# Substitutions in a minibinder against a rosid CBS domain-containing protein

The target was a CBS domain-containing protein from rosids.

Target sequence: MVALRIEVLLGFNKSMLSPYLLPQVLPGNPIERIMLPLETVRPLSGSLELKKVVMRLYREPVVPIIDDWGSCIGLLHREDCCEMNAPLSTMMRSPPPCVTTTTSIGHVVDLVLKKKYKMVIVVKHNNLNGTTHGSRAVGVFTAE

Starting binder sequence: HETAEERELRRLAEMGLAALRSGEVDDEEDLDDAEEALRFLRRRISRDPELYRERRRIVREMRRQIRRARAAAQ

Folding the sequences together gives this model.
Amino acid sequence: MVALRIEVLLGFNKSMLSPYLLPQVLPGNPIERIMLPLETVRPLSGSLELKKVVMRLYREPVVPIIDDWGSCIGLLHREDCCEMNAPLSTMMRSPPPCVTTTTSIGHVVDLVLKKKYKMVIVVKHNNLNGTTHGSRAVGVFTAE
Amino acid sequence: HETAEERELRRLAEMGLAALRSGEVDDEEDLDDAEEALRFLRRRISRDPELYRERRRIVREMRRQIRRARAAAQ
């Protein structure tokens, strides 16, 4: 699945949008239709030291941070990276802003623009015995 | 007068060069990321000639370190 970033959506609308090329991005559709799957953005372990991964930050102004169990525990913003020998978890912003897989595209775009988020984590609630039992990060939505 | 963006880019370039010199950027994926970082820095033009010359110096040294790291990995 090819996920679209917010700058692609806005760029299409402003400069080169063809209406029949973007029916899947209607504001009422769930964000999971356009999100990037979490594994494709190569999340980083919070235990890594900045010096190991600083090269990612040139092109990736925000990177998701995971713990040893794969749970997303924060977002590392390029502007907050200042200690080469420090673990990423000490510089990340936590908790990450989250929406669910069923949150509408329109709502997520509005949230991102209003709060000026660069990245939002998309979570899926785990159900056990009909009750929500935690949540799992399954994707991201990015802004440029 | 240095903009906030130029200050951030210079800071990141200095950190990247230090990481390359430390040997911590040594596998193929990390070196590919370093090549992308180098390309990112080369595409940014500074309005201040002195800041631009300093960034070009760092970029040249980063490229040298990347080549050394790739050769060592062969």
């Amino acid at each position: 699945m090819v996920a679209l970033r917010i700058e692609v959506l806005l760029g299409f609308n402003k400069s080169m949008l063809s209406p029949y090329l973007l029916p899947q991005v209607l504001p009422g559709n769930p964000i999971e239709r356009i999100m990037l799957p979490l594994e494709t953005v190569r999340p980083l372990s919070g235990s890594l030291e900045l010096k190991k991964v600083v090269m990612r930050l040139y092109r990736e102004p925000v990177v998701p941070i995971i713990d040893d169990w794969g749970s997303c525990i924060g977002l590392l913003h390029r502007e907050d990276c200042c200690e080469m020998n420090a673990p990423l978890s000490t510089m990340m912003r936590s908790p990450p802003p989250c929406v669910t897989t069923t949150t509408s595209i329109g709502h997520v775009v509005d949230l991102v623009l209003k709060k000026k988020y660069k990245m939002v984590i998309v979570v899926k609630h785990n159900n056990l015995n009909g009750t929500t039992h935690g949540s799992r990060a399954v994707g991201v939505f990015t802004a440029e | 007068h240095e903009t906030a963006e130029e200050r951030e880019l210079r800071r990141l370039a200095e950190m990247g060069l230090a990481a390359l010199r430390s040997g911590e950027v040594d596998d193929e994926e990390d070196l590919d990321d370093a090549e992308e970082a180098l390309r990112f820095l080369r595409r940014r033009i500074s309005r201040d000639p002195e800041l631009y010359r300093e960034r070009r110096r760092i970029v040249r040294e980063m490229r040298r370190q990347i080549r050394r790291a790739r050769a060592a990995a062969q």

Every structure and outcome described here was computed, and none was measured.

## I58L

Our first mutant, I58L in the binder's third helix, was inferior to the starting design by the score. Neither side chain held on to the target. Binder L12 and A13 newly reached target L57 and Y58, so the contacts did not explain the decline.

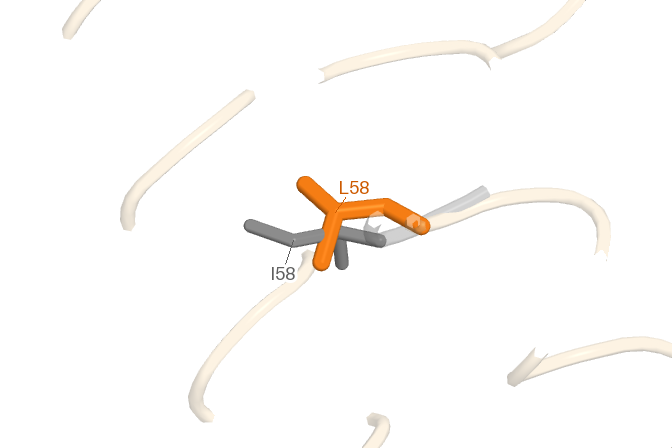
I58L, with no target residue near enough to draw; close-ups show the old side chain in gray, the new in orange and target residues in blue. The close-ups each come from a single predicted structure, whose polar contacts are dashed; the text goes by what most predictions agree on, which may be fewer bonds.

## A19L + F40L

A19L + F40L was predicted to be severely damaging. In helix 1, A19 had rested against target K51, while in helix 2, F40 had covered target Y58 and R59. The mutant could not be placed reliably on the target, so we could not trace the harm to either substitution.

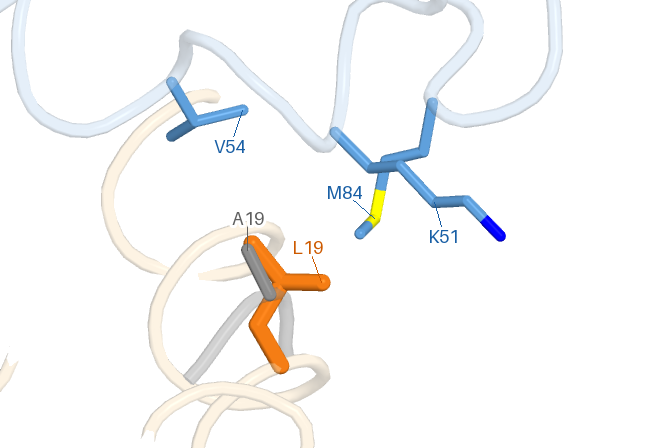
A19L beside target K51, V54 and M84.

## R11M

R11M, in helix 1, was expected to reduce affinity. The arginine had hydrogen-bonded to the backbone of target R78 and C81. Methionine has no side-chain donor for such bonds, and it found no lasting contact in their place.

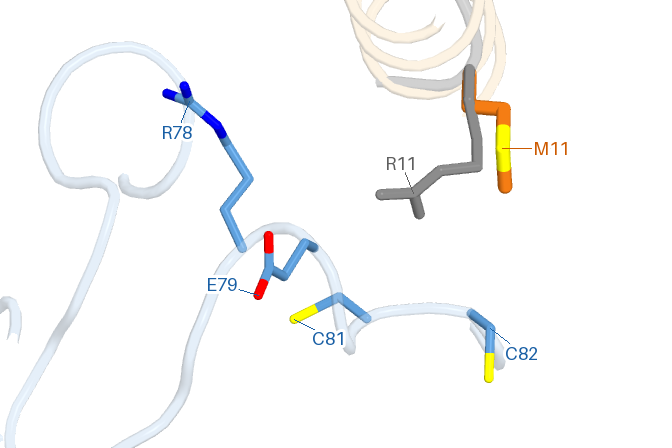
R11M with target R78, E79, C81 and C82.

## E36H

By the score, E36H in helix 2 was inferior. Histidine still lay against target R59, but the glutamate's salt bridge became a hydrogen bond. A mostly neutral ring was presumably a poorer partner for arginine than a carboxylate.

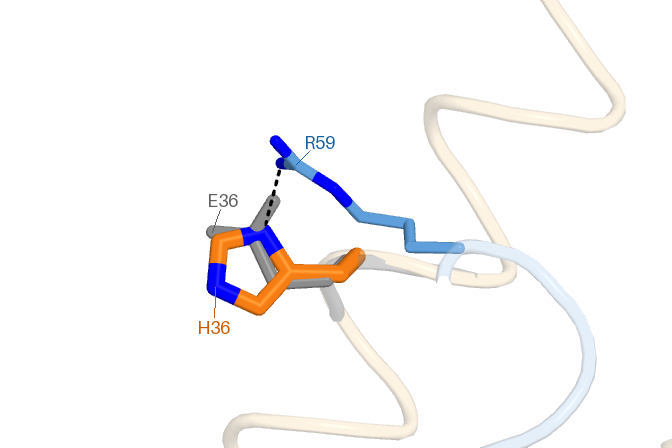
E36H next to target R59.

## R11F

For R11F, the expected reduction in affinity was large. The ring touched target C82, and binder L12 and M15 gained contacts with target L57 and L50. These nonpolar additions apparently could not replace the arginine's hydrogen bonds to the target backbone.

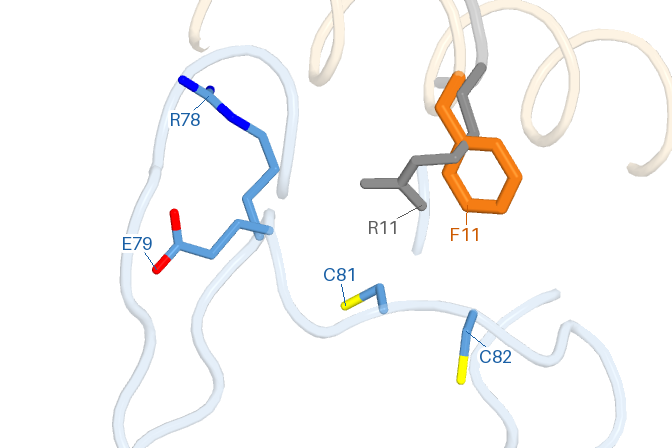
R11F near target R78, E79, C81 and C82.

## L12I

L12I, in helix 1, was predicted to be advantageous. Isoleucine kept the leucine's contacts with target Y58 and R78 and added V54, although a backbone hydrogen bond to Y58 disappeared. Binder L9 now met target Y58 and R78, and binder A13 met Y58, while binder L20 left target M55. The branched shape may have seated this stretch of helix more snugly. This mutant became the working design.

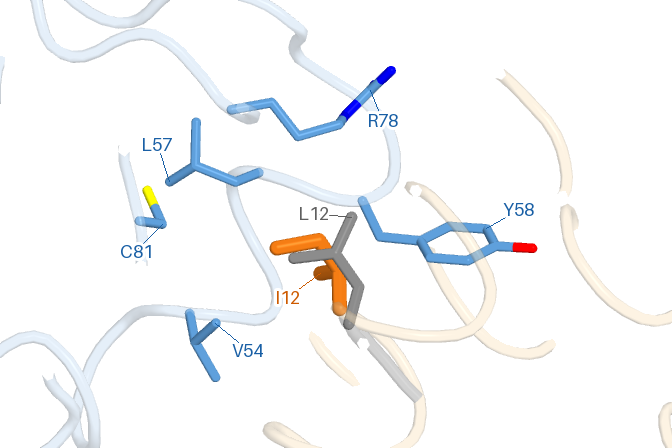
L12I among target V54, L57, Y58, R78 and C81.

## M15I + D33N

Against that new working design, M15I + D33N was inferior by the score. In helix 1, isoleucine retained target C82 and M84 and added L50 and V54. In helix 2, neutral asparagine lost the aspartate's salt bridge to target R42 and its contact with R56, only grazing M55. Binder R11 also traded its backbone partner, target R78, for E79. The missing charge was a plausible cause, but neither substitution was tested alone.

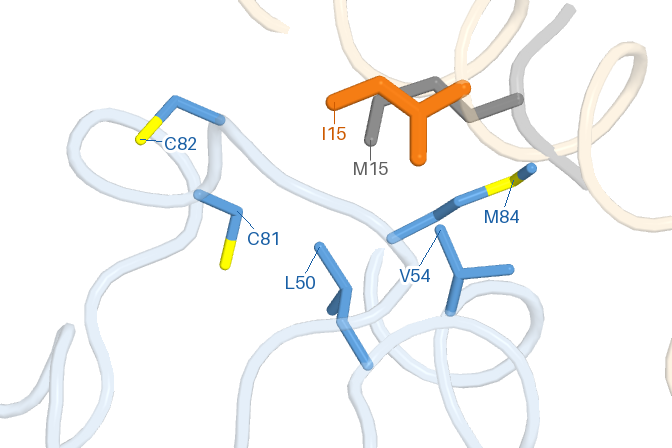
M15I with target L50, V54, C81, C82 and M84.

## D33E

The prediction for D33E was one of heavy damage. Glutamate preserved both the bridge to target R42 and the contact with R56. Elsewhere, however, binder E8 and E36 lost their salt bridges to target R78 and R59. Perhaps the longer side chain could keep its partner only by shifting the binder.

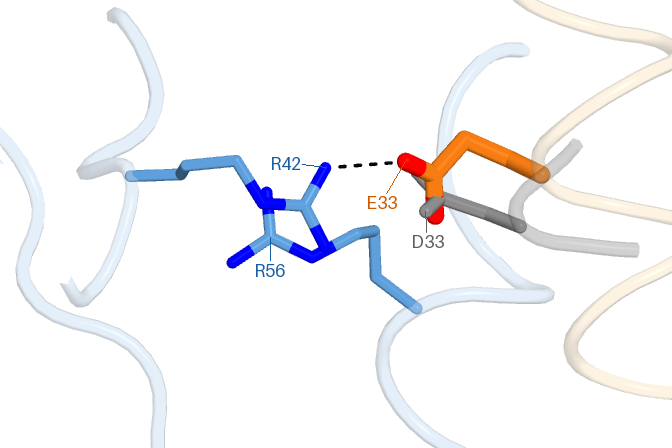
D33E facing target R42 and R56.

## E24R

E24R, in the loop between the first two helices, was expected to reduce affinity sharply. A salt bridge with target K51 gave way to two positive charges side by side, which probably repelled each other. Binder E8 also exchanged its bridge to target R78 for a hydrogen bond to the E79 backbone.

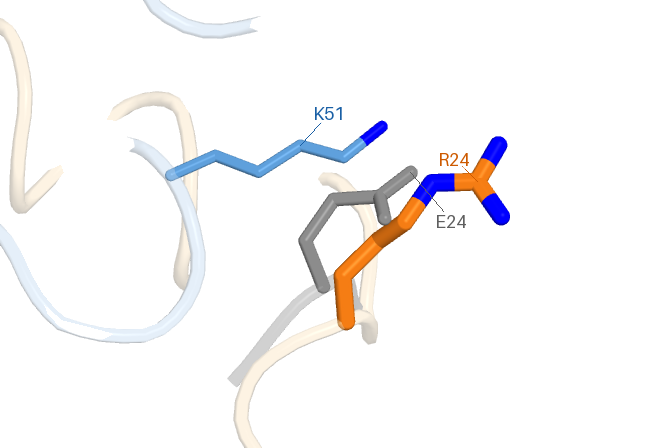
E24R beside target K51.

## R11Q

R11Q proved far inferior by the score. Glutamine can donate hydrogen bonds, yet it did not engage the target consistently, and binder M15 lost target C82. Polarity without arginine's reach and charge seemed insufficient.

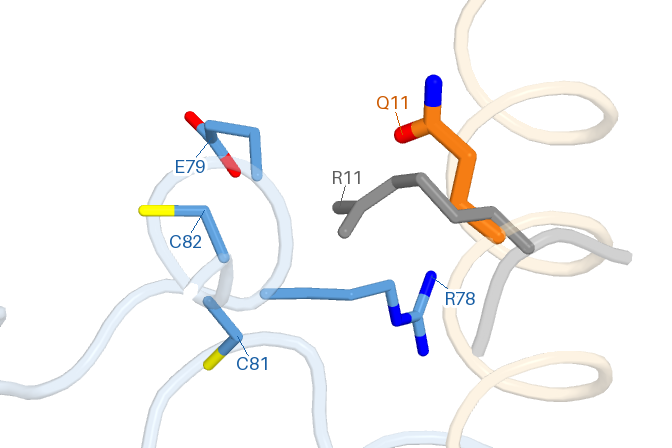
R11Q with target R78, E79, C81 and C82.

## L9A + E24D

Together, L9A + E24D were predicted to be damaging. In helix 1, the small alanine kept target Y58 but no longer reached R78, and binder E8 lost its bridge to that same arginine. Aspartate preserved the loop's bridge to target K51. That pointed toward the losses around R78, although the pairing left the cause open.

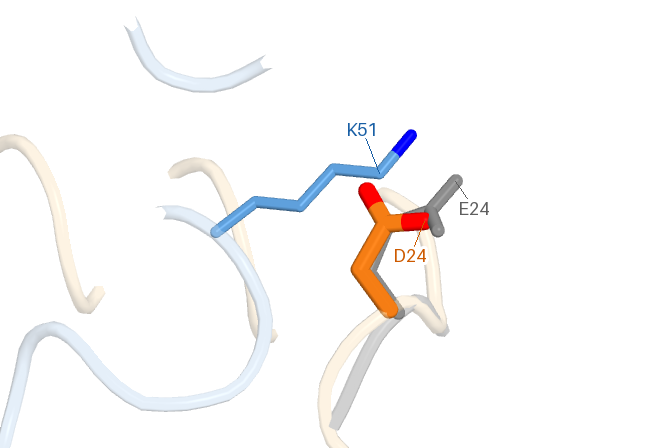
E24D next to target K51.

## E24A

E24A was expected to enhance affinity. Alanine stayed against target K51 and gave up the salt bridge, with no other contact changing, so the contacts offered little explanation. An exposed ion pair may be worth little once the cost of shedding water is paid. E24A joined L12I in the working design.

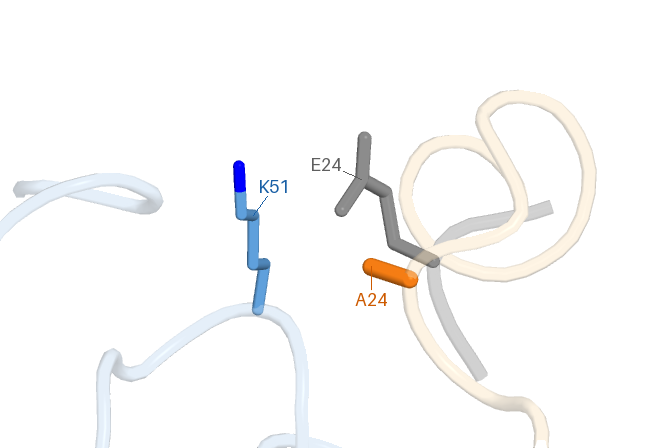
E24A alongside target K51.

## G16M + E36Y

G16M + E36Y was predicted to be tolerated, scoring about level with the working design. In helix 1, glycine had only brushed target V54 and M55, whereas methionine settled against both and against Y58. Tyrosine lay along target R59, as E36 had, without a salt bridge in either model. Binder I12 and A13 lost target V54 and Y58, respectively, so gains and losses may have cancelled. The pair was not carried forward.

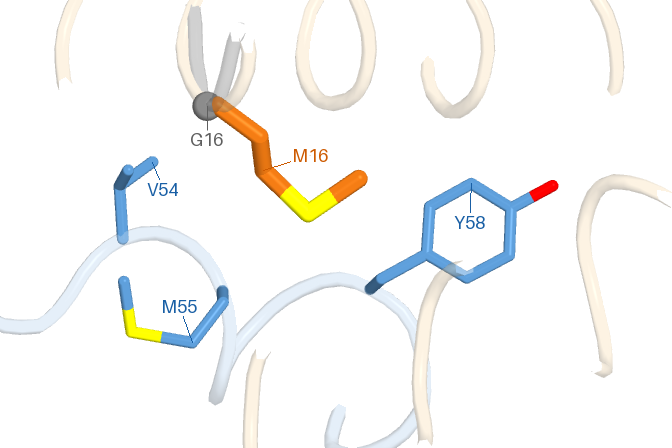
G16M against target V54, M55 and Y58.

## L41S

With L41S in helix 2, predicted affinity was greatly reduced. Serine still touched target Y58 and even hydrogen-bonded to it. We might infer that the aromatic ring was better served by leucine's broad nonpolar surface than by a small hydroxyl partner.

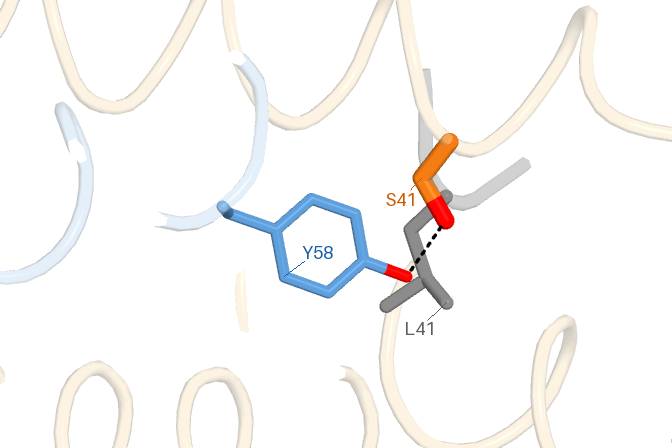
L41S beside target Y58.

## R11H

R11H came out far inferior by the score. Histidine kept the hydrogen bond to the target backbone at C81 but lost the one at R78. Like methionine, phenylalanine and glutamine, it did not reproduce arginine's grip on both, though the contacts did not explain why methionine had cost the least.

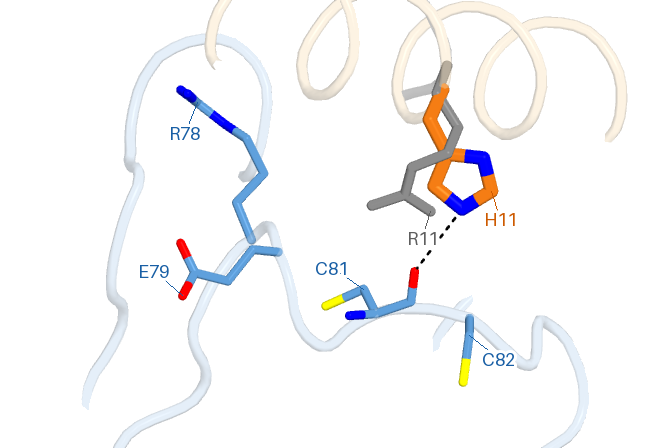
R11H near target R78, E79, C81 and C82.

## E8Y + R44F

Severe damage was predicted for E8Y + R44F. In helix 1, tyrosine kept target E79 but let go of R78, which formed a salt bridge with binder E5. In the loop after helix 2, R44 had skimmed target Y58, and phenylalanine found no stable partner. Binder M15 also lost target V54 and C82. Either substitution could have been responsible.

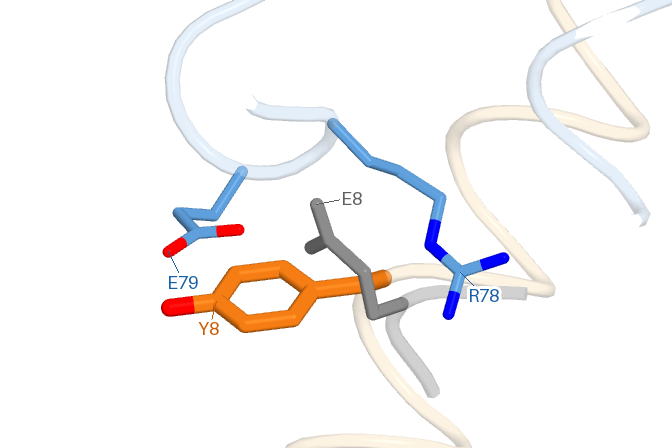
E8Y with target R78 and E79.

## I12W

I12W was expected to reduce affinity by a wide margin. Tryptophan retained target V54, Y58 and R78, added L57 and C81, and formed a backbone hydrogen bond to Y58. But binder E8 lost target R78 and E79, and binder L9 lost Y58. The bulky ring probably displaced the preceding turn of helix from a site better sized for isoleucine.

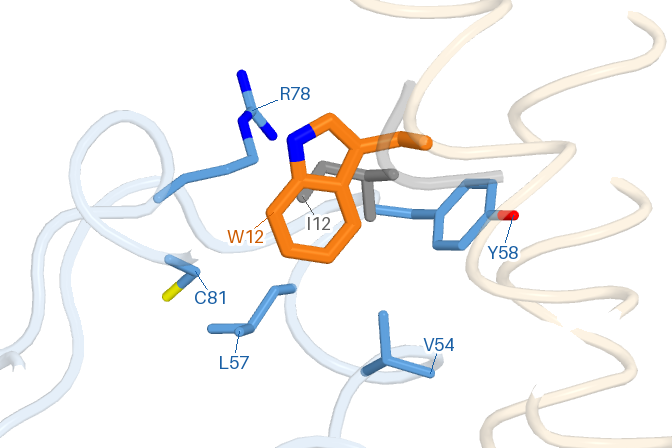
I12W among target V54, L57, Y58, R78 and C81.

## A34G

The score placed A34G, in helix 2, as inferior to the working design. Without its methyl group, the residue scarcely reached target M55, and binder E36 lost target R59. Glycine also tends to loosen helices, which may have added to the cost.

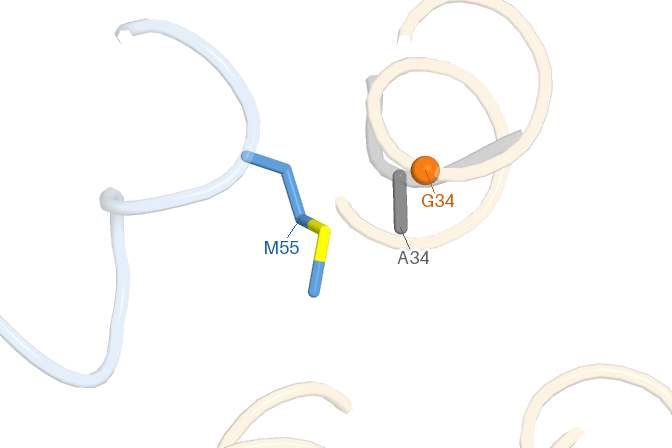
A34G next to target M55.

## D30T + F40L

D30T + F40L, both in helix 2, was superior by the score and became the working design. Threonine stayed against target K52 without the aspartate's salt bridge, while binder D26 formed one with that lysine. Leucine covered target Y58 and R59, as phenylalanine had. Neither substitution could take sole credit. F40L was evidently acceptable here, which cast suspicion on A19L in the earlier pair, although the background had changed.

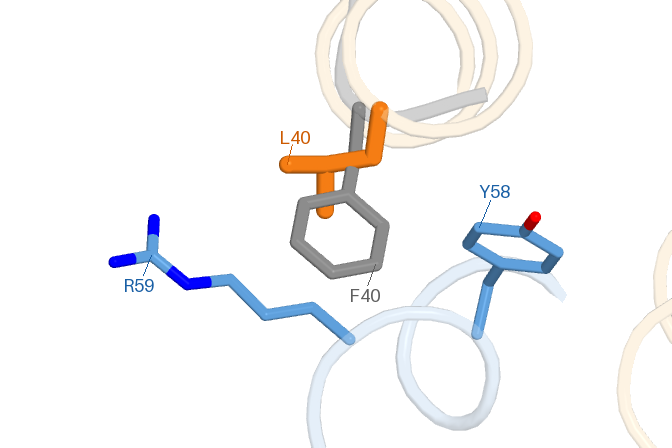
F40L against target Y58 and R59.

## The resulting design

The best design overall carried L12I + E24A + D30T + F40L. It was far superior to the start by the score, and its interface was predicted with confidence.

Final binder sequence: HETAEERELRRIAEMGLAALRSGAVDDEETLDDAEEALRLLRRRISRDPELYRERRRIVREMRRQIRRARAAAQ

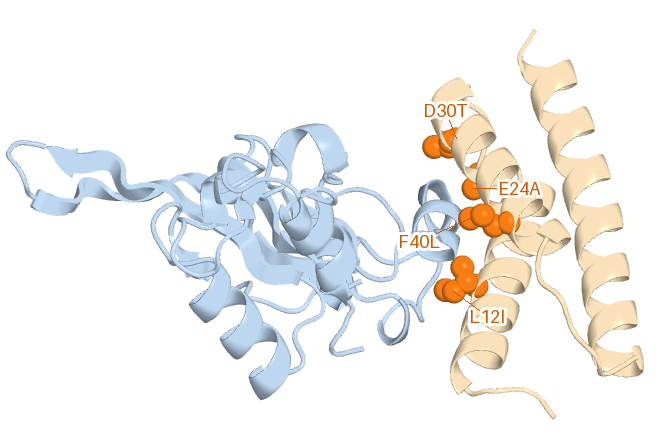
The final complex, with the target in pale blue, the binder in pale orange and side chains that differ from the start as orange spheres.

## What the predictions favored for this target

The modelled interface centred on target V54, M55 and Y58, covered by nonpolar side chains from the binder. The predictions favored isoleucine at binder position 12, leucine at 41 and alanine at 34, with leucine acceptable at 40. Binder L9, A13, M15, A37 and M62 completed this surface. Tryptophan at 12, serine at 41 and glycine at 34 were choices to avoid.

Around that centre, the clearest preference was for binder R11, hydrogen-bonded to the target backbone at R78 and C81. Acidic binder residues met the target's positive charges: E8 with R78, D26 and D27 with K52, E29 and D33 with R42, and E36 with R59. Length mattered at position 33, where aspartate was strongly favored over glutamate.

Not every salt bridge was worth keeping. Beside target K51, the predictions favored alanine at binder position 24 and strongly disfavored arginine, and there was tentative reason to keep position 19 small. Overall, they favored side chains that fitted without disturbing their neighbours, and extra contacts alone were a poor guide to improvement.